A tyrosine on one of the target's strands sits in the middle of this site, between a nearby aspartate and a largely nonpolar helix. The target is a reverse transcriptase RNase H-like domain-containing protein from the Closterium peracerosum-strigosum-littorale complex, and its partner is a 64-residue helical minibinder. All structures and outcomes here are computed, and no experiment supports the verdicts on interface quality.

Target: MSPPVLRISDPNRPYEFVTDVSDIAIGAVLLKDFGDGLQPVAYESRKLQGAEKNYAVHDKEMLAIVHAFKTWRCCLTGADVTVRTDHKSLQYLRAQPNLNPRQIRWLDFLESNFHYTITYKRGANNIADALTRPTVHTAAILIAQSNPLLT

Starting binder: SDHLTPKQFDDYFDHNLRGIDFMHKHFGLEKKEVGLAIVEFLKNKYSKQSGYYKVAEKLERYLQ

In silico complex, binder last:
Amino acid sequence: MSPPVLRISDPNRPYEFVTDVSDIAIGAVLLKDFGDGLQPVAYESRKLQGAEKNYAVHDKEMLAIVHAFKTWRCCLTGADVTVRTDHKSLQYLRAQPNLNPRQIRWLDFLESNFHYTITYKRGANNIADALTRPTVHTAAILIAQSNPLLT
Amino acid sequence: SDHLTPKQFDDYFDHNLRGIDFMHKHFGLEKKEVGLAIVEFLKNKYSKQSGYYKVAEKLERYLQ
């Protein structure tokens, strides 16, 4: 038999996730490449709680990233992770000299536990990659099954 | 149990709306199409007495 047609499993195959932030909630979609391109595999959303509602936009964006890593820790630990954000300043997080204590704790958590890169993507440019776009059916299932009442 | 308190009902309805908006913003999916697919998924999975089916009915009316 010629070389196998079957896809070889690669435990270091990259993950990606896209985050979103509003005044009331944070959300993310997890993407995984099974050898044929990135596919959406999970959705997470939660409401901002307590003092989080009053965080500056930059801190809310960072919170969304931290929350996604905590939510998917089991699969993201040991993986190469690309974080897609539409907030440009987050790309430079490691180089910023004037982090507040919250940002320092979050950065320490991320750097101690994960291997990741933060990549800036404008909202419109996120849409242009049709190969990663879920079908309507898949998106509906991901949303409905990620029921926050079951946690 | 398929029963939802009023708060659980509102939280799950809002969760689905946020998910629809997320998919539109980041993947360009049409909100009505995603929303109606959620309605069909919930109506097929749950009985008419279920709180989840009733969320689907509210979502369907909202999308009109």

The binder's first helix lies across the target's Tyr43 and Asp20, while its second meets the target helix around Ile143. Each variant mutates the binder and is compared with the reference, the best design so far.

What does N16I+I38L+L42I do to the starting binder?

Prediction: The variant is beneficial and becomes the reference. On the second helix, Leu38 keeps the target's Ala140 and Ile143 and adds Ala144. Ile16 only grazes the target's Ile143, where asparagine packed, and position 42 still just brushes Ala144. Fuller coverage of this nonpolar helix may help, but no mutation can be credited alone.

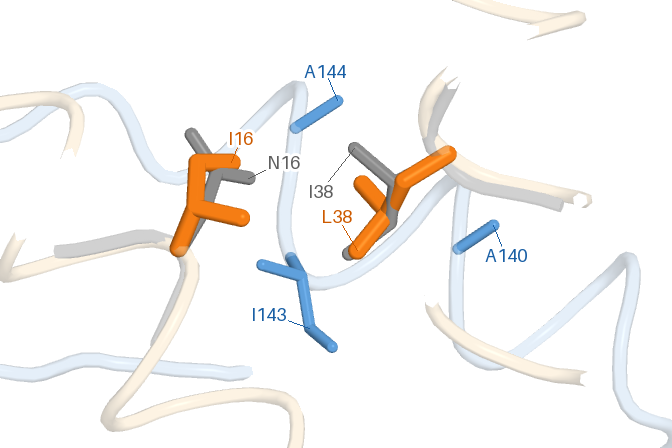
I38L and N16I by the target's Ala140, Ile143 and Ala144, with old side chains gray, new ones orange and target residues blue. Here and below, any dashes link polar atoms that lie close in one sampled model; some don't hold up in repeat predictions, and the text doesn't count them.

How does F22V+K25E+I42L fare?

Prediction: It is strongly deleterious. The binder's Phe22 spans the target's Asp20, Gly27, Ala28, Val29 and Tyr43, whereas the shorter valine reaches only Tyr43. Reversing the charge at binder position 25 removes a salt bridge to Asp20. Position 42 changes little, so those first-helix losses are the likelier causes.

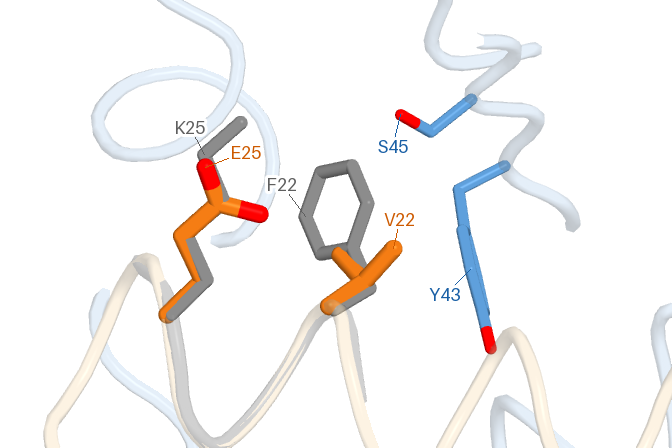
F22V and K25E, overlaid near the target's Tyr43 and Ser45.

What follows from I16Y+F27Y+E33D?

Prediction: The effect is markedly deleterious. The binder's Tyr27 retains the target's Arg133 and Pro134 but loses Val29, Pro40 and Thr132, perhaps because its hydroxyl fits poorly there. The binder's Tyr16 packs against the target's Ile143, and Asp33 stays on Val136.

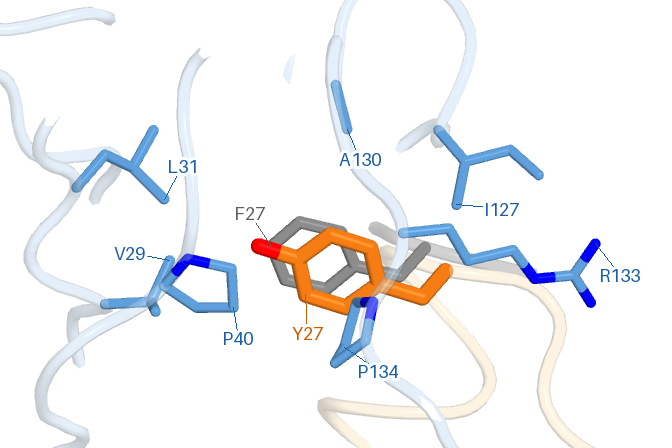
F27Y among the target's Val29, Pro40, Arg133 and Pro134.

And H15V+L38I+Y62E?

Prediction: This combination is beneficial and is carried forward as the reference. The binder's Val15 keeps histidine's packing on the target's Tyr43, Ser146 and Pro148 without its hydrogen bonds. Position 38 returns to isoleucine, giving up the target's Ala144, and position 62 has no lasting contact either way.

The binder also shifts, possibly because valine is more compact. Its Ile16 now packs on the target's Ile143 and its Met23 on Pro134, while its Asp11 trades a salt bridge with Lys47 for contact with Pro148.

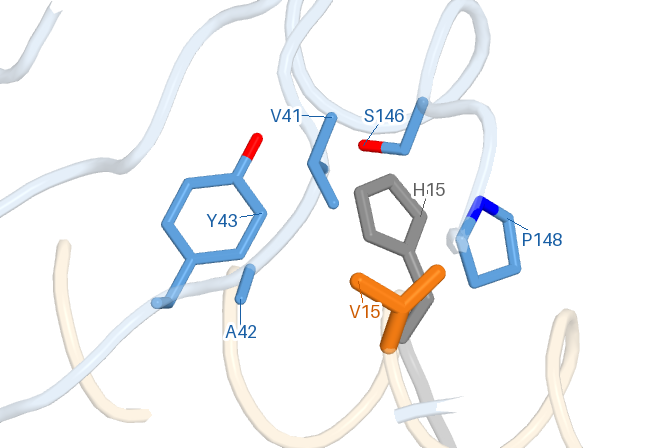
H15V, overlaid beside the target's Tyr43, Ser146 and Pro148.

What happens with G19E+K25E+A37N?

Prediction: The result is severely deleterious, with no reliable placement of the binder. In the reference, Gly19 lies just off the target's Tyr43 and Ile143, where glutamate may be crowded and poorly solvated. The binder's Ala37, by the target's Val136 and Ala140, also becomes larger and polar, and Lys25 reverses charge.

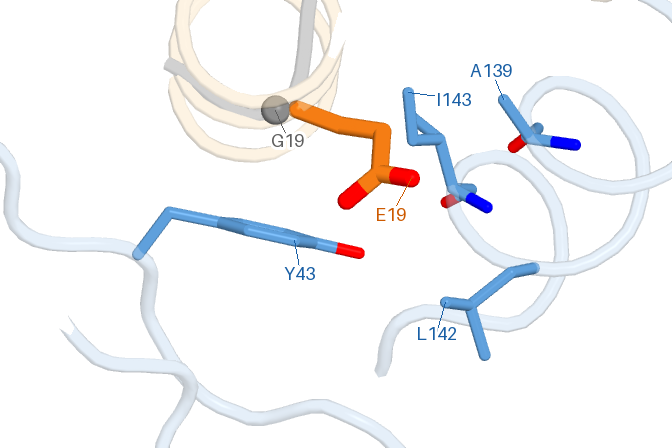
G19E placed on the reference pose, near the target's Tyr43 and Ile143.

What is the effect of R18T+G19A+F22K?

Prediction: It is deleterious by a wide margin. The binder's Ala19 gains packing on the target's Ile143, but Thr18 and Lys22 make no stable contact. A flexible, charged lysine is probably a poor substitute for a ring lying flat across the target's strands.

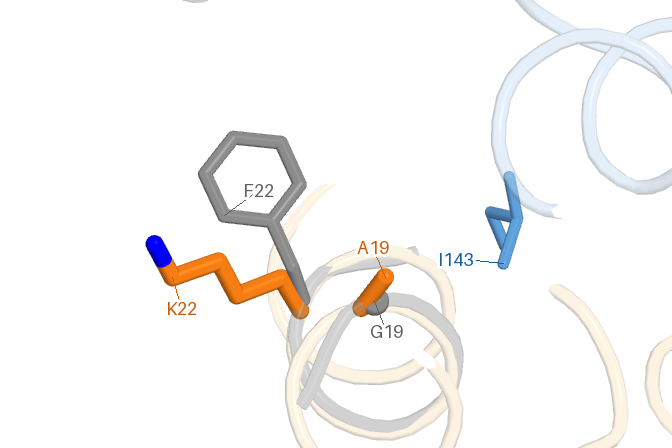
F22K and G19A, overlaid with the target's Ile143.

How does I16L+M23A+F27M compare?

Prediction: All side chains stay nonpolar, yet the change is strongly deleterious. The binder's Ala23 loses methionine's reach to the target's Pro134 and Ala139. Its Met27 keeps Leu131 and Pro134 but loses Asp20, and its Leu16 still meets Ile143. The middle of the interface is probably underfilled.

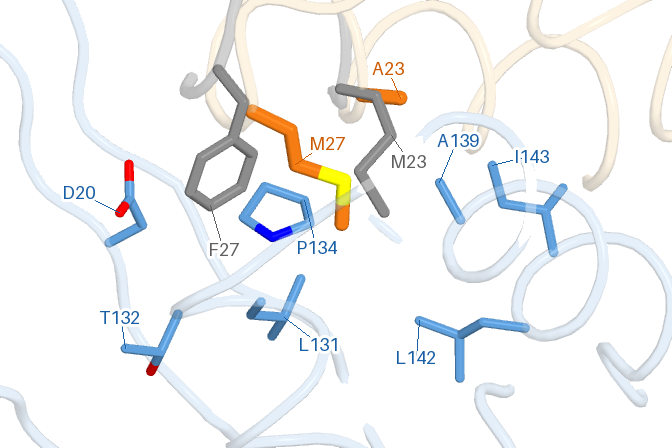
F27M and M23A near the target's Leu131, Pro134 and Ala139.

Where does H26Y+L36E+F41E lead?

Prediction: A large deleterious effect follows, along with a shifted pose. The binder's His26 hydrogen-bonds to the target's Asp20 and Ser45. Tyrosine loses both bonds, instead packing on Val18, Asp20 and Lys121 and bonding to the Thr19 backbone. The binder's Glu41 brings charge to the target's Ile141 and loses Ala144, while position 36 stays off the interface.

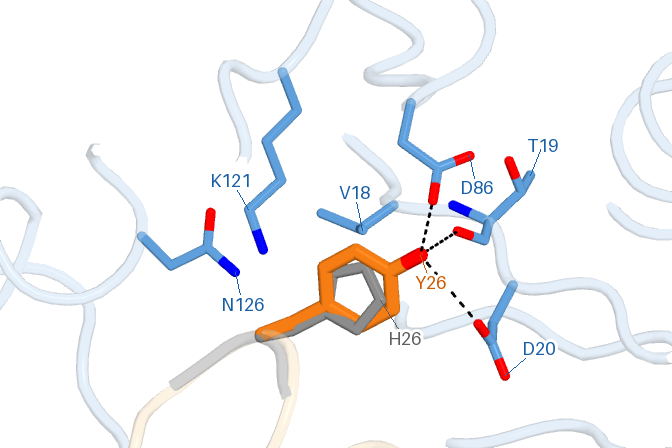
H26Y, overlaid among the target's Val18, Thr19, Asp20 and Lys121.

What about Y12H+F22V+K25H?

Prediction: The variant is heavily deleterious. None of the new side chains holds a contact. Gone are the binder's Tyr12 bond to the target's Ala144 backbone, its Phe22 packing across the strands, and its Lys25 backbone-mediated bond with the target's Ser22.

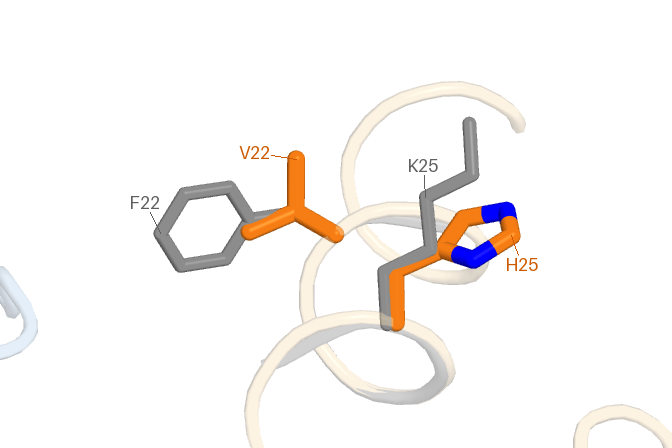
F22V and K25H overlaid, with no target residue near enough to draw.

What comes of V15E+G19A+L29Y?

Prediction: These mutations are severely deleterious and leave the pose uncertain. Glutamate puts charge where the binder's Val15 meets the target's Tyr43 and Pro148, and alanine adds bulk at position 19. Tyrosine enlarges the loop residue that rests on the target's Pro134, Thr135 and Val136. Any of these could be responsible.

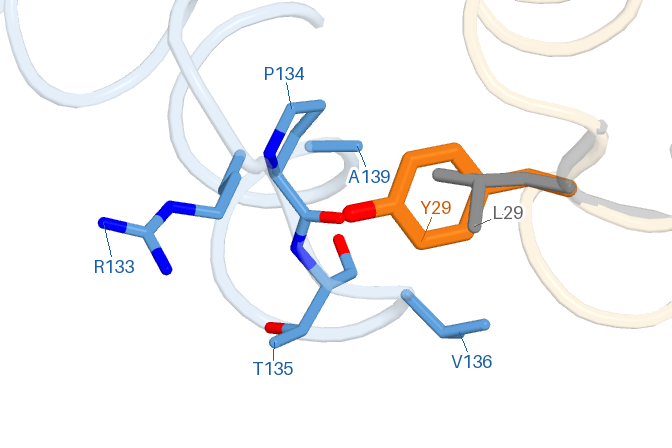
L29Y placed on the reference pose, by the target's Pro134, Thr135 and Val136.

How is V15H+I16L+H26Y judged?

Prediction: It proves strongly deleterious. The binder's restored His15 regains hydrogen bonds to the backbone of the target's Ile143 and Ser146, but the pose shifts and its Leu16 only skims Ile143. Its Tyr26 again turns to the target's Val18 and Lys121, suggesting that the longer ring cannot reproduce histidine's bonds to Asp20 and Ser45.

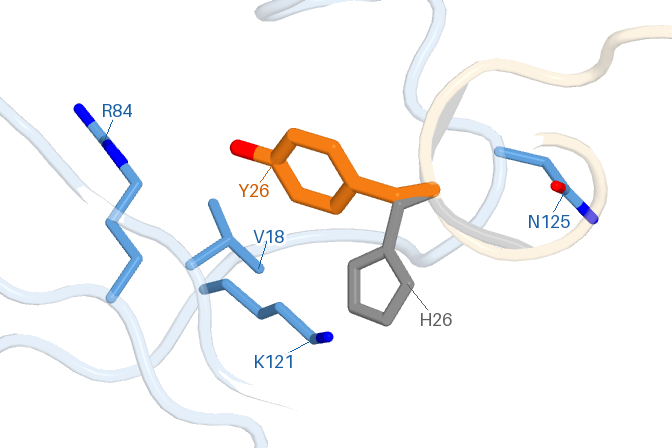
H26Y, overlaid near the target's Val18 and Lys121.

What does V15Q+H26N+F27L bring?

Prediction: The outcome is sharply deleterious. The binder's Gln15 bonds to the target's Ile143 backbone but leaves Tyr43. Its Asn26, though polar, loses histidine's hydrogen bonds, and its Leu27 retains only the target's Pro134. As the binder shifts, even its unmutated Phe22 slides off the target's Gly27, Ala28 and Val29.

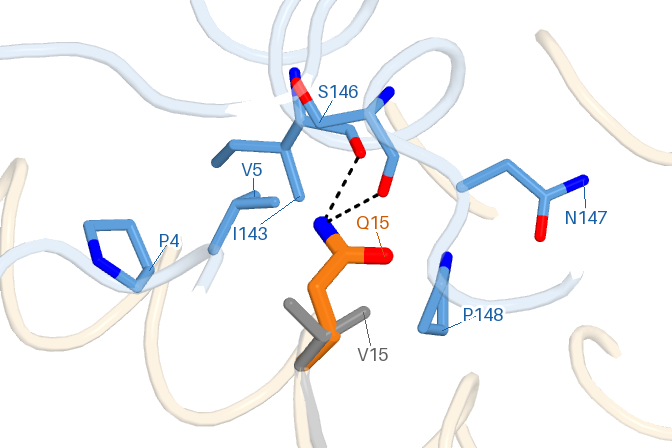
V15Q, overlaid by the target's Ile143, Ser146 and Pro148.

How does the binder respond to G19Q+L29M+I38V?

Prediction: The set is very deleterious. The binder's Gln19 packs on the target's Tyr43 and Ile143, its Met29 trades Thr135 and Val136 for Arg133 and Ala139, and its Val38 keeps the same partners. Meanwhile its Val15 loses Tyr43 as the pose moves, so a side chain at position 19 may act as a wedge.

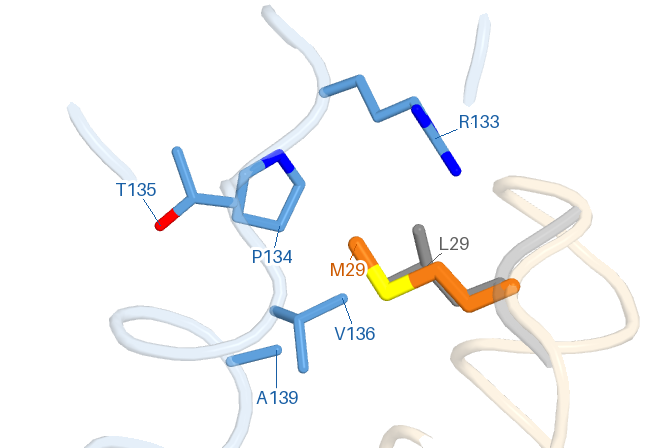
L29M, overlaid along the target's Arg133 to Val136 and Ala139.

And F22K+L29M+I38R?

Prediction: This variant is severely deleterious and yields no trustworthy pose. Charges replace the binder's Phe22, on the target's strands, and its Ile38, on the target's Ala140 and Ile143. Burying them would presumably be costly, and the milder change at loop position 29 cannot be assessed separately.

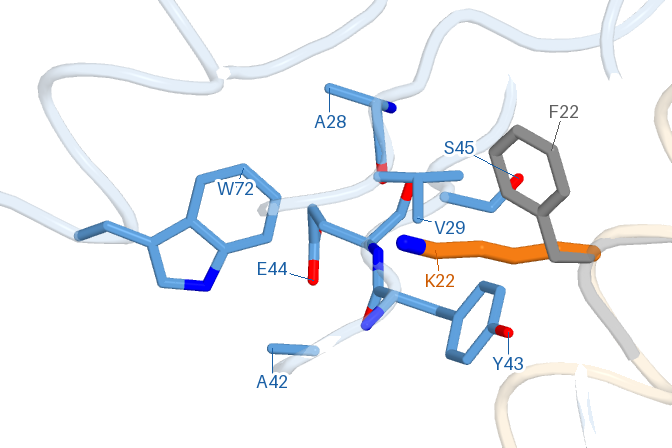
F22K placed on the reference pose, near the target's Ala28, Val29 and Tyr43.

What results from Y12L+R18M+G19Y?

Prediction: The combination is strongly deleterious. The binder's Tyr19 packs on the target's Tyr43, Ala139 and Ile143, and its Met18 reaches Ala25 and Ile26. Its Leu12, unable to hydrogen-bond through its side chain, leaves the target's Ala144 for Leu150. These contacts belong to a different pose, perhaps forced by the ring replacing glycine.

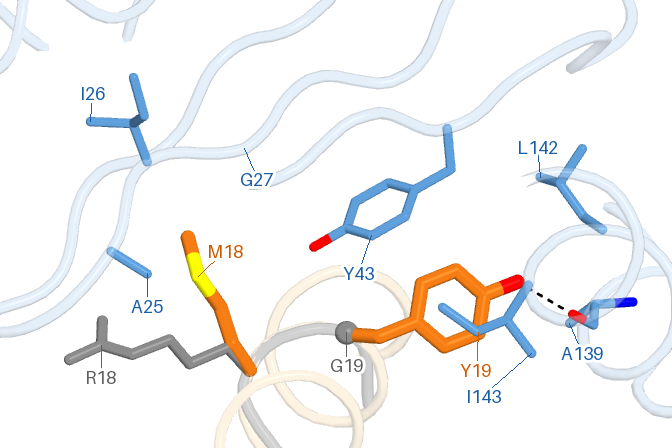
G19Y and R18M, overlaid near the target's Ala25, Ile26, Tyr43 and Ile143.

How does V15R+L29H+F41Q perform?

Prediction: Together they are highly deleterious. The binder's Arg15 leaves the target's Tyr43 but gains a salt bridge to Glu44 and hydrogen bonds to Ser45 and Ser146. Its His29 bonds to the target's Pro134 backbone, and its Gln41 swaps Ala144 for Ala140. The pose shifts, and the polar gains apparently cannot repay lost nonpolar packing.

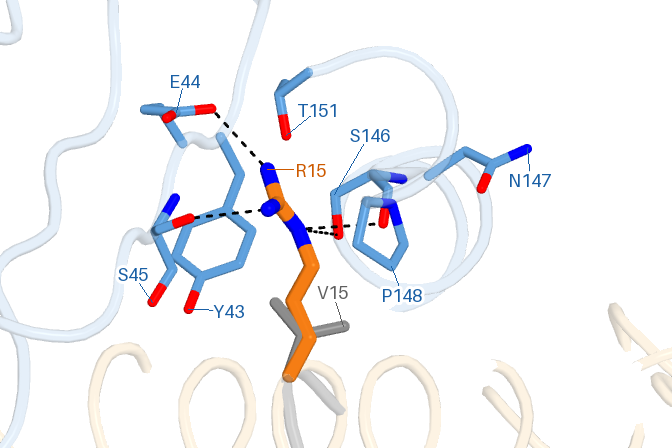
V15R, overlaid among the target's Glu44, Ser45, Ser146 and Pro148.

What does V15H+L29E+I42L do?

Prediction: Its effect is strongly deleterious. The binder's His15 recovers its hydrogen bonds, but its Glu29 loses the target's Thr135 and Val136, and its Leu42 loosens from Ala144. The binder shifts and its Met23 leaves the target's Pro134, so weaker nonpolar contact may again outweigh added bonds.

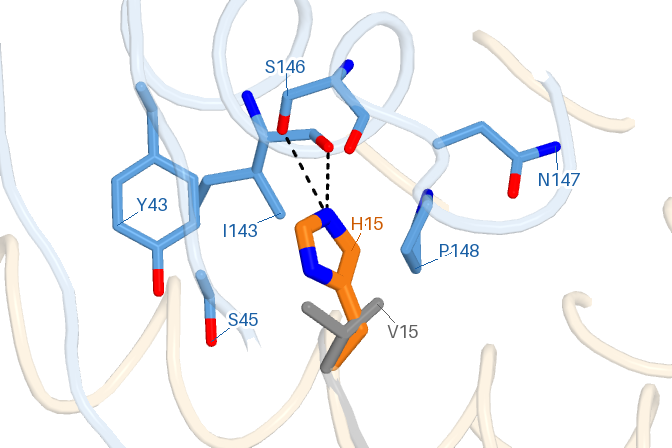
V15H, overlaid by the target's Tyr43, Ile143, Ser146 and Pro148.

What is expected of Y12V+V15M+F27R?

Prediction: It is severely deleterious, and the binder cannot be placed with confidence. Valine removes the hydroxyl at binder position 12, methionine lengthens position 15, and arginine puts charge where a ring meets the target's Leu131 and Pro134. Without a pose, their contributions remain unclear.

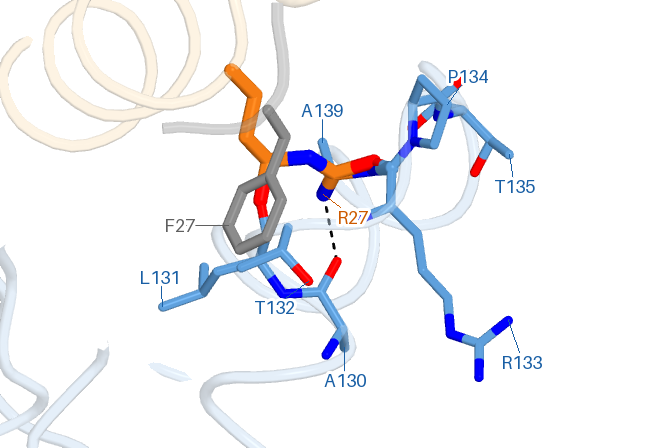
F27R near the target's Leu131, Arg133 and Pro134.

How does D11Q+F22H+F41I turn out?

Prediction: The change is markedly deleterious. The binder's His22 bonds to the target's Ser45 backbone but loses phenylalanine's broad packing, suggesting that a smaller, polar ring is insufficient. Its Gln11 leaves the target's Pro148, and its Ile41 exchanges Ala144 for Ala140.

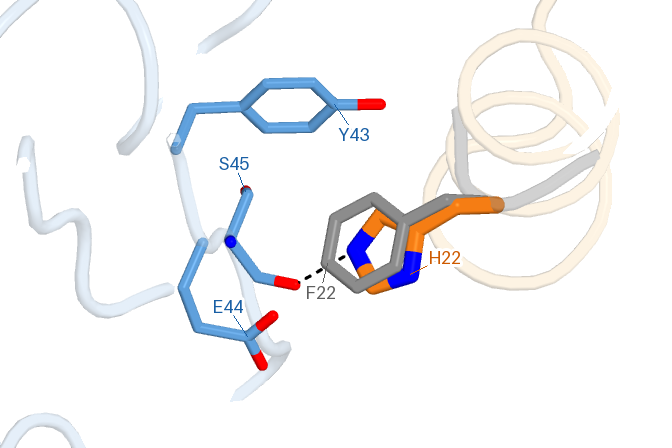
F22H, overlaid beside the target's Tyr43, Glu44 and Ser45.

The best design is the H15V+L38I+Y62E variant, which differs from the start by H15V+N16I+L42I+Y62E. It has a confidently modelled interface and is predicted to be a large improvement overall.

Final binder: SDHLTPKQFDDYFDVILRGIDFMHKHFGLEKKEVGLAIVEFIKNKYSKQSGYYKVAEKLERELQ

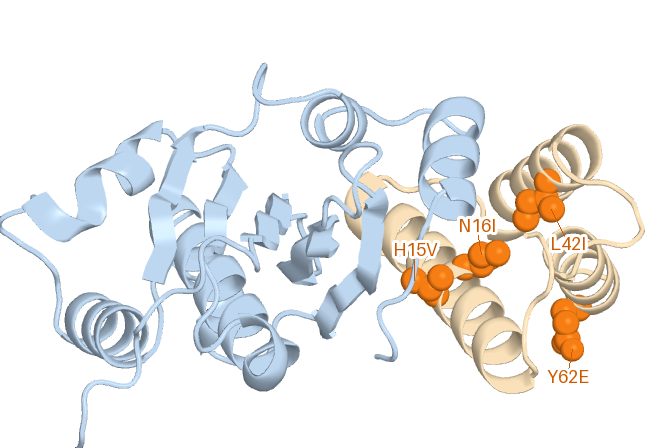
The final complex, with the target pale blue, the binder pale orange and side chains that differ from the start as orange spheres.

Because mutations always come in groups, preferences at single positions are inferences. The predictions favor a binder with phenylalanine at 22 across the target's strands, glycine at 19 beside Tyr43, and compact valine at 15 against Tyr43 and Pro148. They favor nonpolar bulk from the binder's Met23, Phe27 and Leu29 around the target's Pro134, and from its Ile16, Ile38, Phe41 and Ile42 along the helix bearing Ile143. The favored polar anchors are the binder's His26, bonded to the target's Asp20 and Ser45, and its Tyr12, bonded to the Ala144 backbone.

The predictions argue against enlarging binder position 19, replacing the rings at 22, 26 or 27, and putting charge on the nonpolar patches, even when a new hydrogen bond or salt bridge comes in return.